# Editing a nanobody against StAR-related lipid transfer protein 13-like

The starting design is a nanobody that lays CDR2, CDR3 and part of its framework across helices and loops of its target, StAR-related lipid transfer protein 13-like from Amniota. Every structure and outcome here is computed, and none is measured.

Target sequence, possibly a single domain: MGENEHENKWKPKIEAKEACDWLRAAGFPQYAQLYEDSQFPINIVAVKNDHDFLEKELVEPLYRRLNTLNKCASMKLDVNFQRKKVGAHTLL

Starting design: QVQLVESGGGSVQPGGSLRLSCVVSGYTISNVSIGWFRQVPGKGLEWVSGIRVKSGKTYYADSVKGRFTISQDNAKNTVYLQMNSLKPEDTAMYYCAAYLYDPDGNDFRAYWGKGTQVTVSS

Predicted structure:
């Protein structure tokens, strides 16, 4: 129940940029850099372990942006796989 | 603006001790959380210890429990990391980070120091 017309207009490139901008402004440029270097998915479990000393409500905005980046990366990879299948004329 | 300055790094032999300081300026630490992280070249940041300054509650990574102690001096706006029984694997650049709410109240922010080097070798 997630796909409708306004969700289909969701722009992964814009959303990823907004998430990276937030990460840099909020003091987490290392995660924005991972995405920009195409080093995804970001290991959110490891990031959570590094921040367990913080109250959950405090860090939730960080985790939300990391999830957004991984979602954007997944959509980018799906497009790449589609183009590869068409160009390679794969039997599968 | 908010600035964090680490100091107290240096070279010691295995079994030695160092005390790191994280001095915060531009913000009073009484209501923030402060963490220590370390980084070995070519590796990601590793969390070491944290403190919730308001409650005084302290947290440690398993690799440093019993050897490292985090503490605070609110009058000096400073957090310390006492590092005892140092091992070669503790060699890293050590950074402190302060976590506080955006003045607008929307999100938290992390402010980082530039780091202080700790080298443990024979």
């Amino acid at each position: 129940m997630g796909e409708n017309e306004h969700e289909n207009k969701w722009k992964p490139k814009i959303e990823a940029k907004e998430a990276c901008d937030w990460l840099r402004a909020a003091g987490f440029p290392q995660y924005a850099q991972l995405y920009e270097d195409s080093q995804f998915p970001i290991n959110i479990v490891a990031v959570k372990n590094d921040h367990d000393f913080l109250e959950k409500e405090l860090v939730e905005p960080l985790y939300r942006r990391l999830n957004t980046l991984n979602k954007c990366a997944s959509m980018k990879l799906d497009v790449n796989f589609q183009r590869k299948k068409v160009g390679a004329h794969t039997l599968l | 603006q908010v600035q964090l300055v680490e100091s107290g790094g240096g070279s010691v032999q295995p079994g030695g001790s160092l005390r790191l300081s994280c001095v915060v300026s531009g913000y009073t630490i009484s209501n923030v959380s402060i963490g220590w992280f370390r980084q070995v070249p070519g590796k990601g940041l590793e969390w070491v210890s944290g403190i919730r300054v308001k409650s005084g509650k302290t947290y440690y990574a398993d690799s440093v429990k019993g050897r490292f102690t985090i503490s605070q001096d609110n009058a000096k706006n400073t957090v310390y990391l006492q590092m005892n029984s140092l091992k070669p694997e503790d060699t890293a650049m050590y950074y402190c980070a302060a976590y506080l709410y955006d003045p607008d109240g929307n999100d938290f922010r992390a402010y980082w120091g530039k780091g202080t080097q700790v080298t443990v070798s024979s």

Numbering is sequential along each chain and follows no antibody scheme. Binder W47, R52, Y59 and Y99 gather around target F53, in a loop. Binder F108 lies against target F28, L58, V59, P61 and L62, while binder D107 hydrogen-bonds to target W22 and pairs with target R65. Binder A110 and W112 hydrogen-bond to the backbone of target A26 and G27, respectively.

## I34V and A110G

Problem: What follows from I34V in CDR1 and A110G in CDR3?

Solution: Predicted affinity increases, and this variant becomes the running best. G110 keeps the backbone bond to target A26 but gives up alanine's packing on target G27 and F28. V34, like isoleucine, only grazes target F53. Binder S33 gains a hydrogen bond to the target F53 backbone and contact with target L54, and binder L45 meets target Q30. The smaller side chains may let the nanobody settle closer.

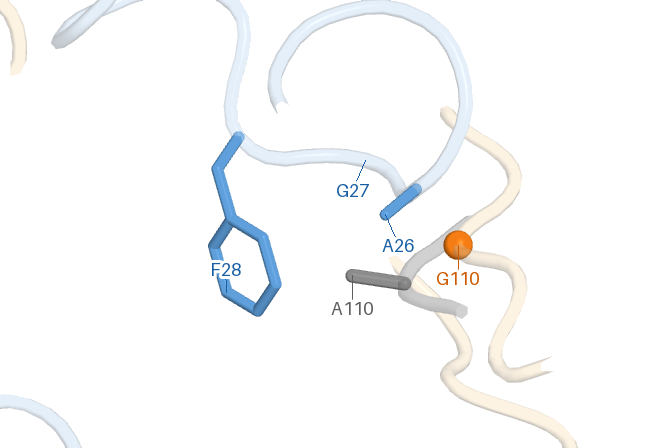
A110G is shown near target A26, G27 and F28, with the old side chain gray, the new orange and target residues blue. Here and below, any dashes link polar atoms that lie close in one sampled model; some don't hold up in repeat predictions, and the text doesn't count them.

## S33P, G35S and Y99W

Problem: How do S33P and G35S in CDR1 fare with Y99W in CDR3?

Solution: The variant is a far poorer predicted binder, with no reliable placement. In the running best, S33 and Y99 hydrogen-bond to the backbone of target F53 and G27, respectively. Proline and tryptophan lack their hydroxyls, which may contribute.

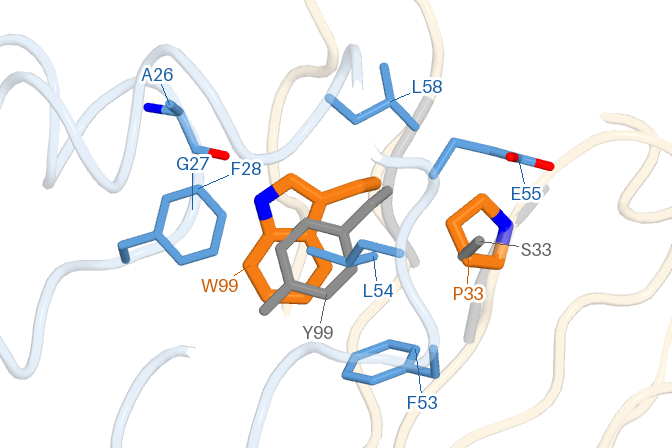
Y99W and S33P are laid onto the earlier pose near target G27, F28 and F53.

## G35R, Y59G and Y99R

Problem: What happens with G35R, Y59G and Y99R, one in each CDR?

Solution: Predicted affinity decreases sharply, and no trustworthy complex emerges. The edits remove both tyrosine rings from target F53 and put a long, charged chain where glycine only brushed it, probably a poor setting for a nonpolar ring.

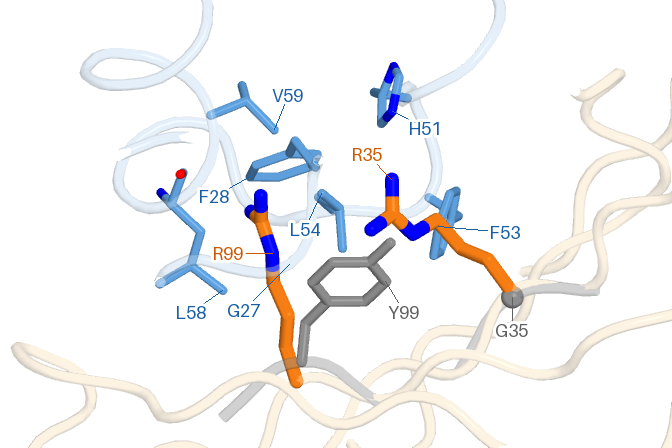
Y99R and G35R are overlaid on the earlier pose beside target F28, F53 and L54.

## S33V, V34F and G35I

Problem: How does the design respond to S33V, V34F and G35I in CDR1?

Solution: These edits are expected to reduce affinity greatly, and the new contacts are uncertain. Valine cannot make serine's side-chain hydrogen bond to the target F53 backbone. All three positions lie near that residue, so added bulk may crowd it.

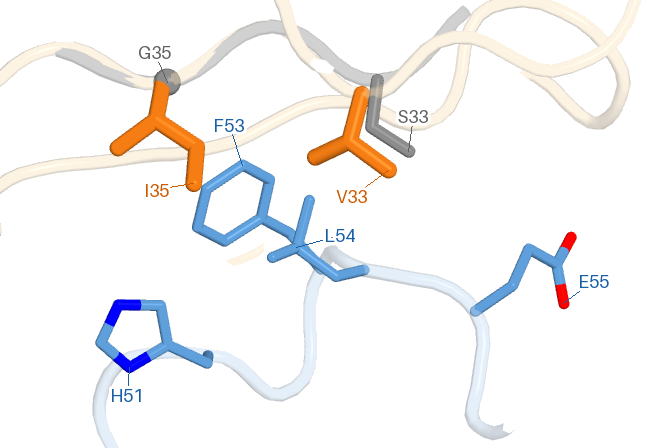
S33V and G35I are placed on the earlier pose near target F53 and L54.

## G50A, R52G and Y59E

Problem: What do G50A, R52G and Y59E do in CDR2?

Solution: They give a much poorer predicted binder that cannot be placed with confidence. R52G removes the side chain that bonds to the backbone of target D52, F53 and L54 and pairs with target E55. Y59E may also bring repulsive negative charge beside target D52.

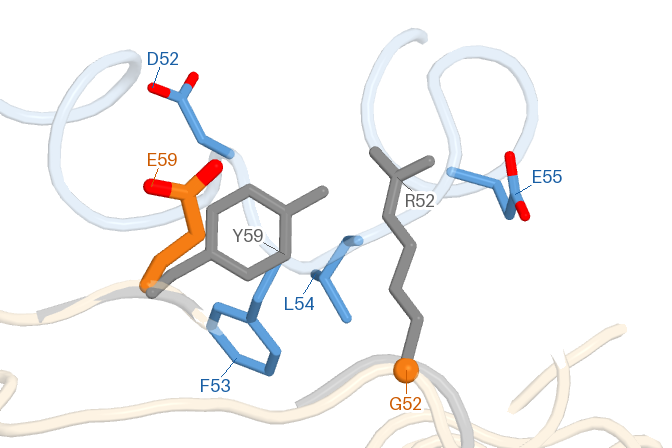
R52G and Y59E are superposed on the earlier pose with target D52 through E55.

## S55N, G105L and F108P

Problem: Where does S55N in CDR2 lead, together with G105L and F108P in CDR3?

Solution: The variant is a better predicted binder and becomes the running best. F108 by now rests only on target L58, whereas P108 reaches target W22 too. Binder D107 regains its hydrogen bond to target W22, and binder R109 and G110 engage target A25, though binder S33 leaves target L54. Neither position 55 nor 105 makes lasting contact, before or after. Proline may stiffen CDR3 in a useful shape, but its effect is not isolated.

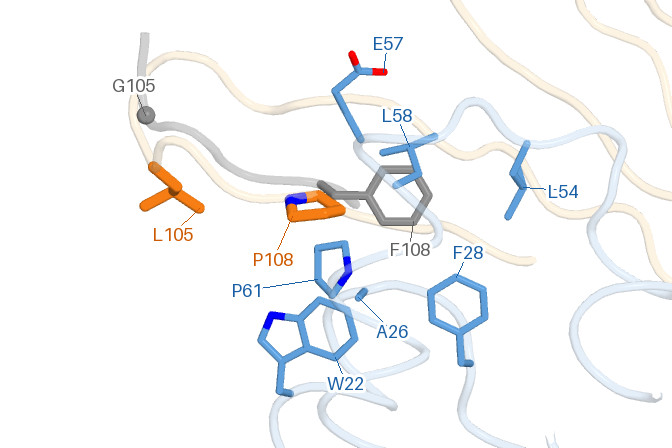
F108P and G105L appear with target W22, F28 and L58.

## K54R, P103D and R109Q

Problem: What comes of K54R in CDR2 with P103D and R109Q in CDR3?

Solution: Predicted affinity decreases, so the running best stands. R54 gains a salt bridge to target E55, but Q109 loosens from target A25, and the bonds from binder D107 and G110 to target W22 and A26 disappear. Position 103 has no steady contact either way, though losing proline may relax the loop. A new salt bridge need not outweigh losses elsewhere.

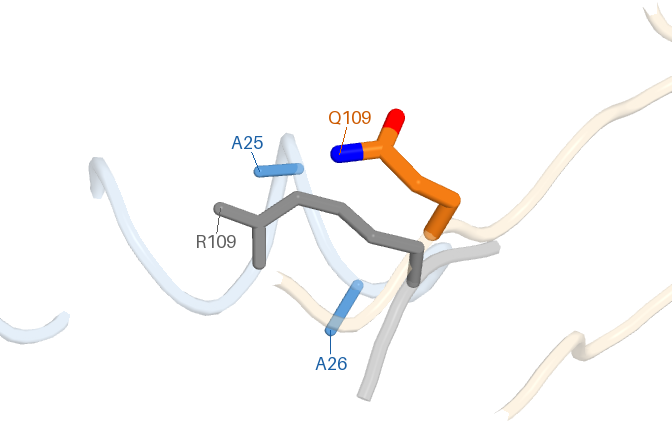
R109Q is drawn beside target A25 and A26.

## R52Y and Y59H

Problem: How do the CDR2 edits R52Y and Y59H compare with the running best?

Solution: They are expected to reduce affinity severely, leaving no dependable pose. Arginine can donate hydrogen bonds to several backbone carbonyls along target D52 to L54, which tyrosine probably cannot match. Histidine also offers target F53 a smaller, more polar ring.

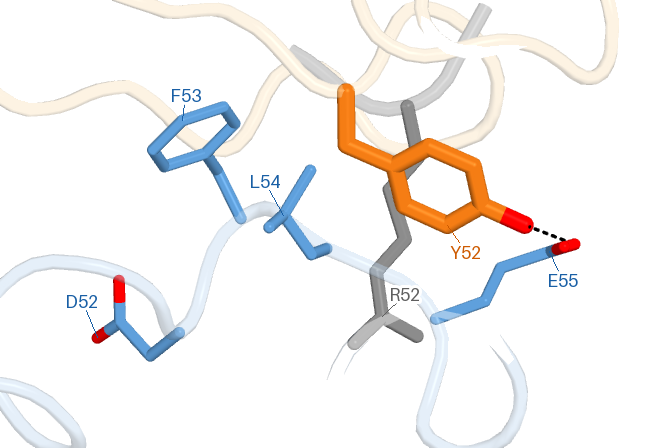
R52Y is shown with target D52, F53, L54 and E55.

## Y59M, Y101F and G110N

Problem: What results from Y59M in CDR2 with Y101F and G110N in CDR3?

Solution: A far poorer predicted binder results, its position unresolved. Methionine removes a ring from target D52 and F53, and asparagine may not fit where G110 bonds to the backbone of target A25 and A26. Y101 only skims target L58, so its contacts explain little.

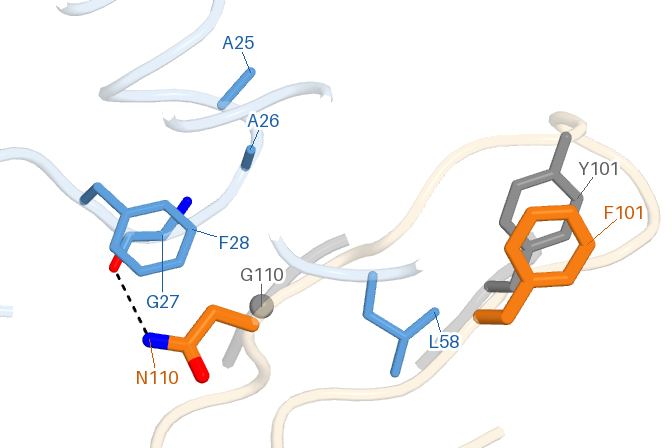
G110N and Y101F appear near target A25, A26 and L58.

## G35K, G50K and G110S

Problem: What is the effect of G35K, G50K and G110S, one in each CDR?

Solution: Predicted affinity decreases steeply, with no convincing pose. Binder G35 and G50 lie at the edge of target F53, so lysines may fill space its ring needs. Serine could also disturb the close backbone approach to target A25 and A26.

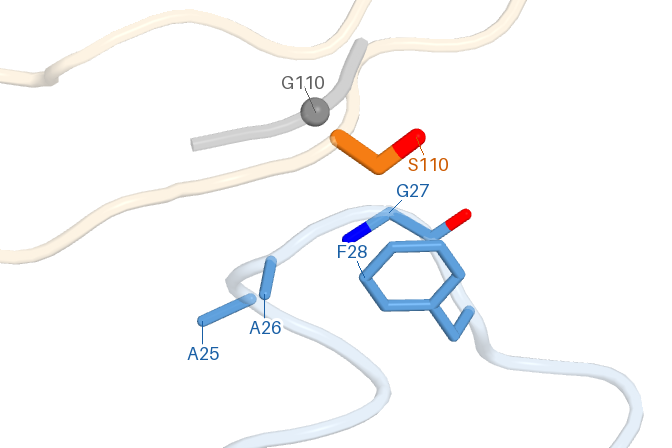
G110S is laid onto the earlier pose beside target A25 through F28.

## I51Y, R52A and Y59T

Problem: How does CDR2 take I51Y, R52A and Y59T?

Solution: This variant is a much poorer predicted binder. A52 still touches target F53 but loses arginine's backbone hydrogen bonds, and binder W112 loses its bond to target G27. T59 retains tyrosine's partners, and position 51 stays marginal. The lost hydrogen bonds seem the likeliest cause.

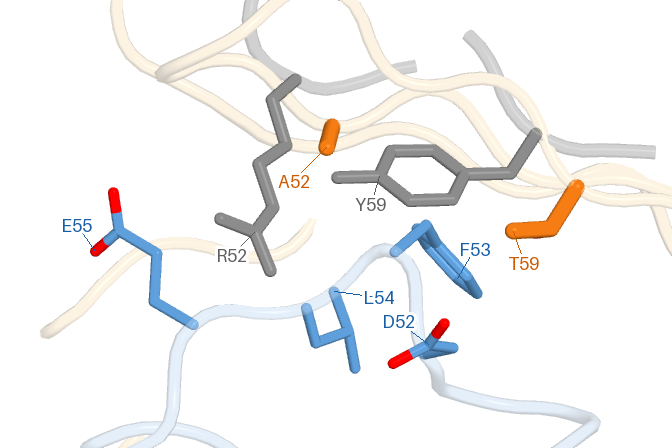
R52A and Y59T are shown against target D52 through E55.

## S33M, V34L and G110S

Problem: What follows from S33M and V34L in CDR1 with G110S in CDR3?

Solution: The combination is expected to reduce affinity greatly, and its placement is uncertain. Methionine lacks the hydroxyl that serine offers the target F53 backbone, while G110S again adds a side chain near target A26. Either could matter, and V34L cannot be excluded.

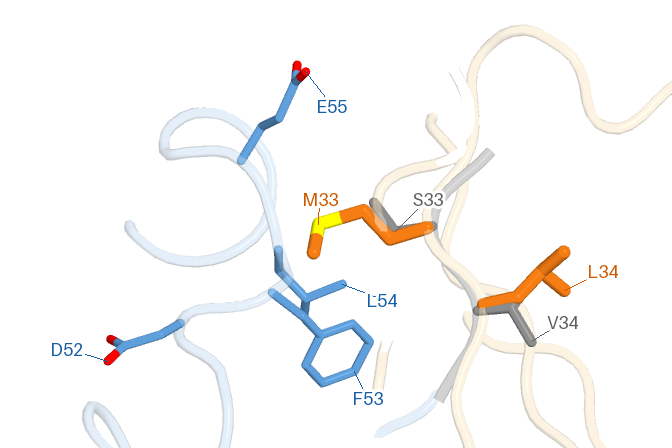
S33M and V34L are overlaid on the earlier pose near target F53 and L54.

## Y59I, Y99W and R109F

Problem: How does Y59I in CDR2 fare with Y99W and R109F in CDR3?

Solution: Predicted affinity decreases greatly, and no reliable complex forms in the model. Both tyrosines around target F53 are replaced, as is the arginine against target A25. Y99 spans target G27, F28, F53 and L54, a space that tryptophan may fit badly.

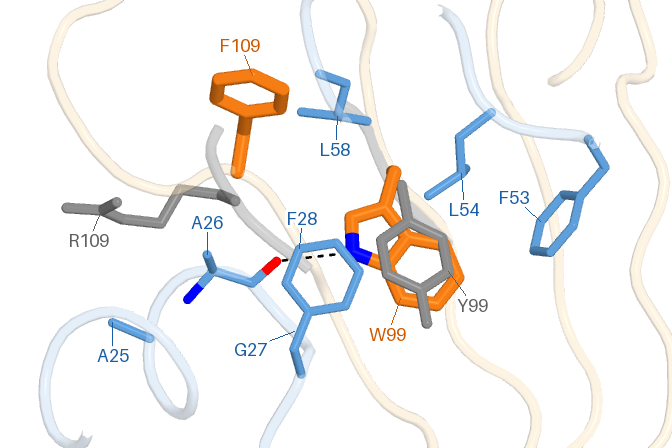
Y99W and R109F are drawn with target A25, G27, F28 and F53.

## S33P, P108L and G110A

Problem: What happens with S33P in CDR1 and P108L and G110A in CDR3?

Solution: The variant is a poorer predicted binder. P33 lies against target F53, L54 and L58 but loses serine's hydrogen bond. L108 trades target W22 for F28. A110 covers target G27 and F28, while its bond to target A25 and that of binder Y99 to target G27 vanish. Added packing, and a salt bridge from binder D107 to target R65, apparently fail to repay those losses.

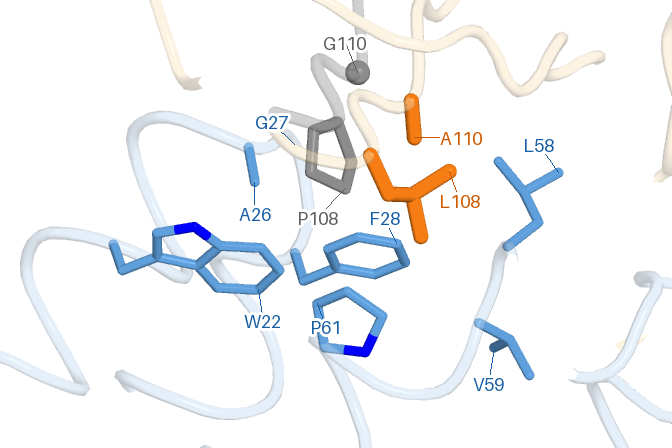
P108L and G110A appear among target W22, G27, F28 and L58.

## V32F, L100R and D107M

Problem: What comes of V32F in CDR1 with L100R and D107M in CDR3?

Solution: These edits are expected to enhance affinity and pass into the running best. M107 exchanges aspartate's hydrogen bond to target W22 for packing on target W22, A25 and A26, a nonpolar patch that plausibly suits methionine. Position 32 still makes no steady contact, and position 100 still only grazes target L58. Binder S33 gains target L54 and a hydrogen bond to target E55, while binder R109 and G110 loosen from target A25. No edit can take sole credit.

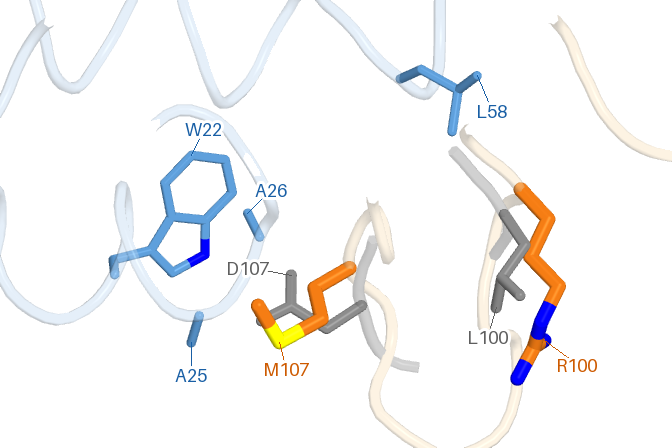
D107M and L100R are shown with target W22, A25, A26 and L58.

## Y59L, M107W and G110L

Problem: Where does Y59L in CDR2 lead, together with M107W and G110L in CDR3?

Solution: It leads to a far poorer predicted binder without a credible pose. Target F53 loses a neighbouring aromatic ring, and the larger residues at binder positions 107 and 110 may push CDR3 away from target A26.

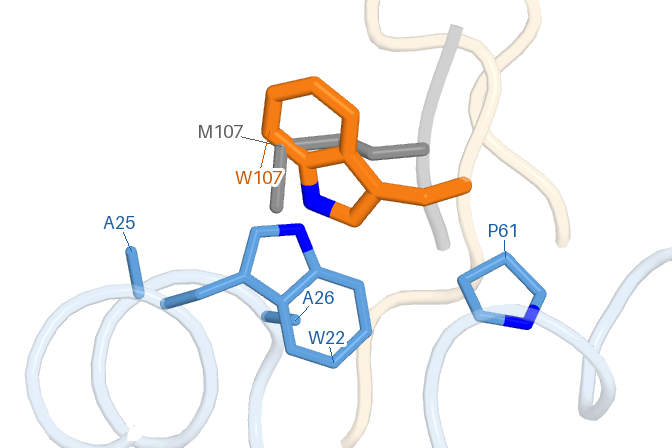
M107W is drawn near target W22, A25, A26 and P61.

## I51M and R109L

Problem: What do I51M in CDR2 and R109L in CDR3 do?

Solution: Predicted affinity is essentially unchanged, and the running best stays. Before and after, position 51 only brushes target F53, and position 109 target A25 and A26, suggesting that these side chains contribute little.

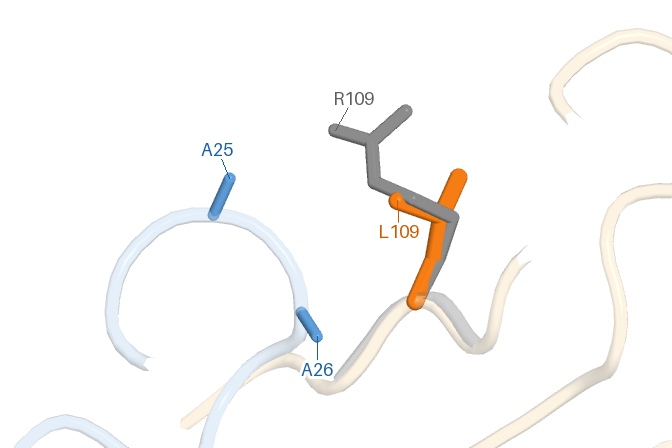
R109L appears beside target A25 and A26.

## The final design and what the target wants

The overall best carries V32F, I34V, S55N, L100R, G105L, D107M, F108P and A110G. It is a far better predicted binder than the start, with a confidently modelled interface.

Final design: QVQLVESGGGSVQPGGSLRLSCVVSGYTISNFSVGWFRQVPGKGLEWVSGIRVKNGKTYYADSVKGRFTISQDNAKNTVYLQMNSLKPEDTAMYYCAAYRYDPDLNMPRGYWGKGTQVTVSS

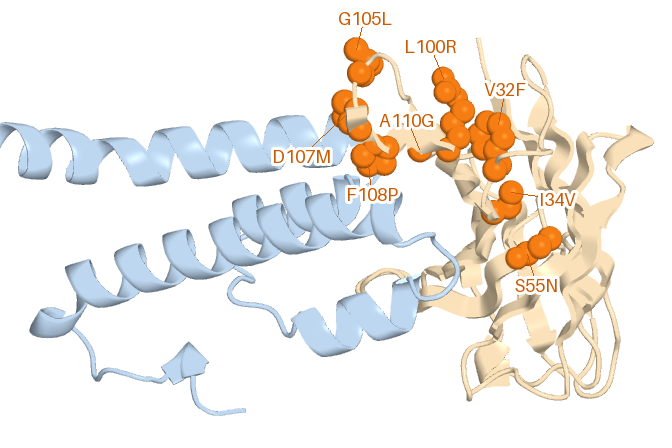
The final complex shows the target in pale blue and the binder in pale orange, with side chains that differ from the start as orange spheres.

The predictions favor an aromatic enclosure for target F53, built from binder F37, W47, Y59 and Y99, with glycines at 35 and 50 apparently leaving room. They also favor hydrogen bonds to the target backbone: from arginine at 52 and serine at 33 around target F53, and from Y99, G110 and W112 at target A26 and G27. Nonpolar residues of moderate size, methionine at 107 and proline at 108, appear to suit the surface around target W22 and L58.

Because the edits come in groups, lessons about single positions remain inferences. The predictions disfavor variants that replace binder S33, R52, Y59 or Y99, or add side chains at 35, 50 or 110. Binder positions 51 and 109 look more forgiving, at least of methionine and leucine, respectively. Above all, the predictions argue against gaining packing or salt bridges at the cost of hydrogen bonds to the target backbone around F53 and G27.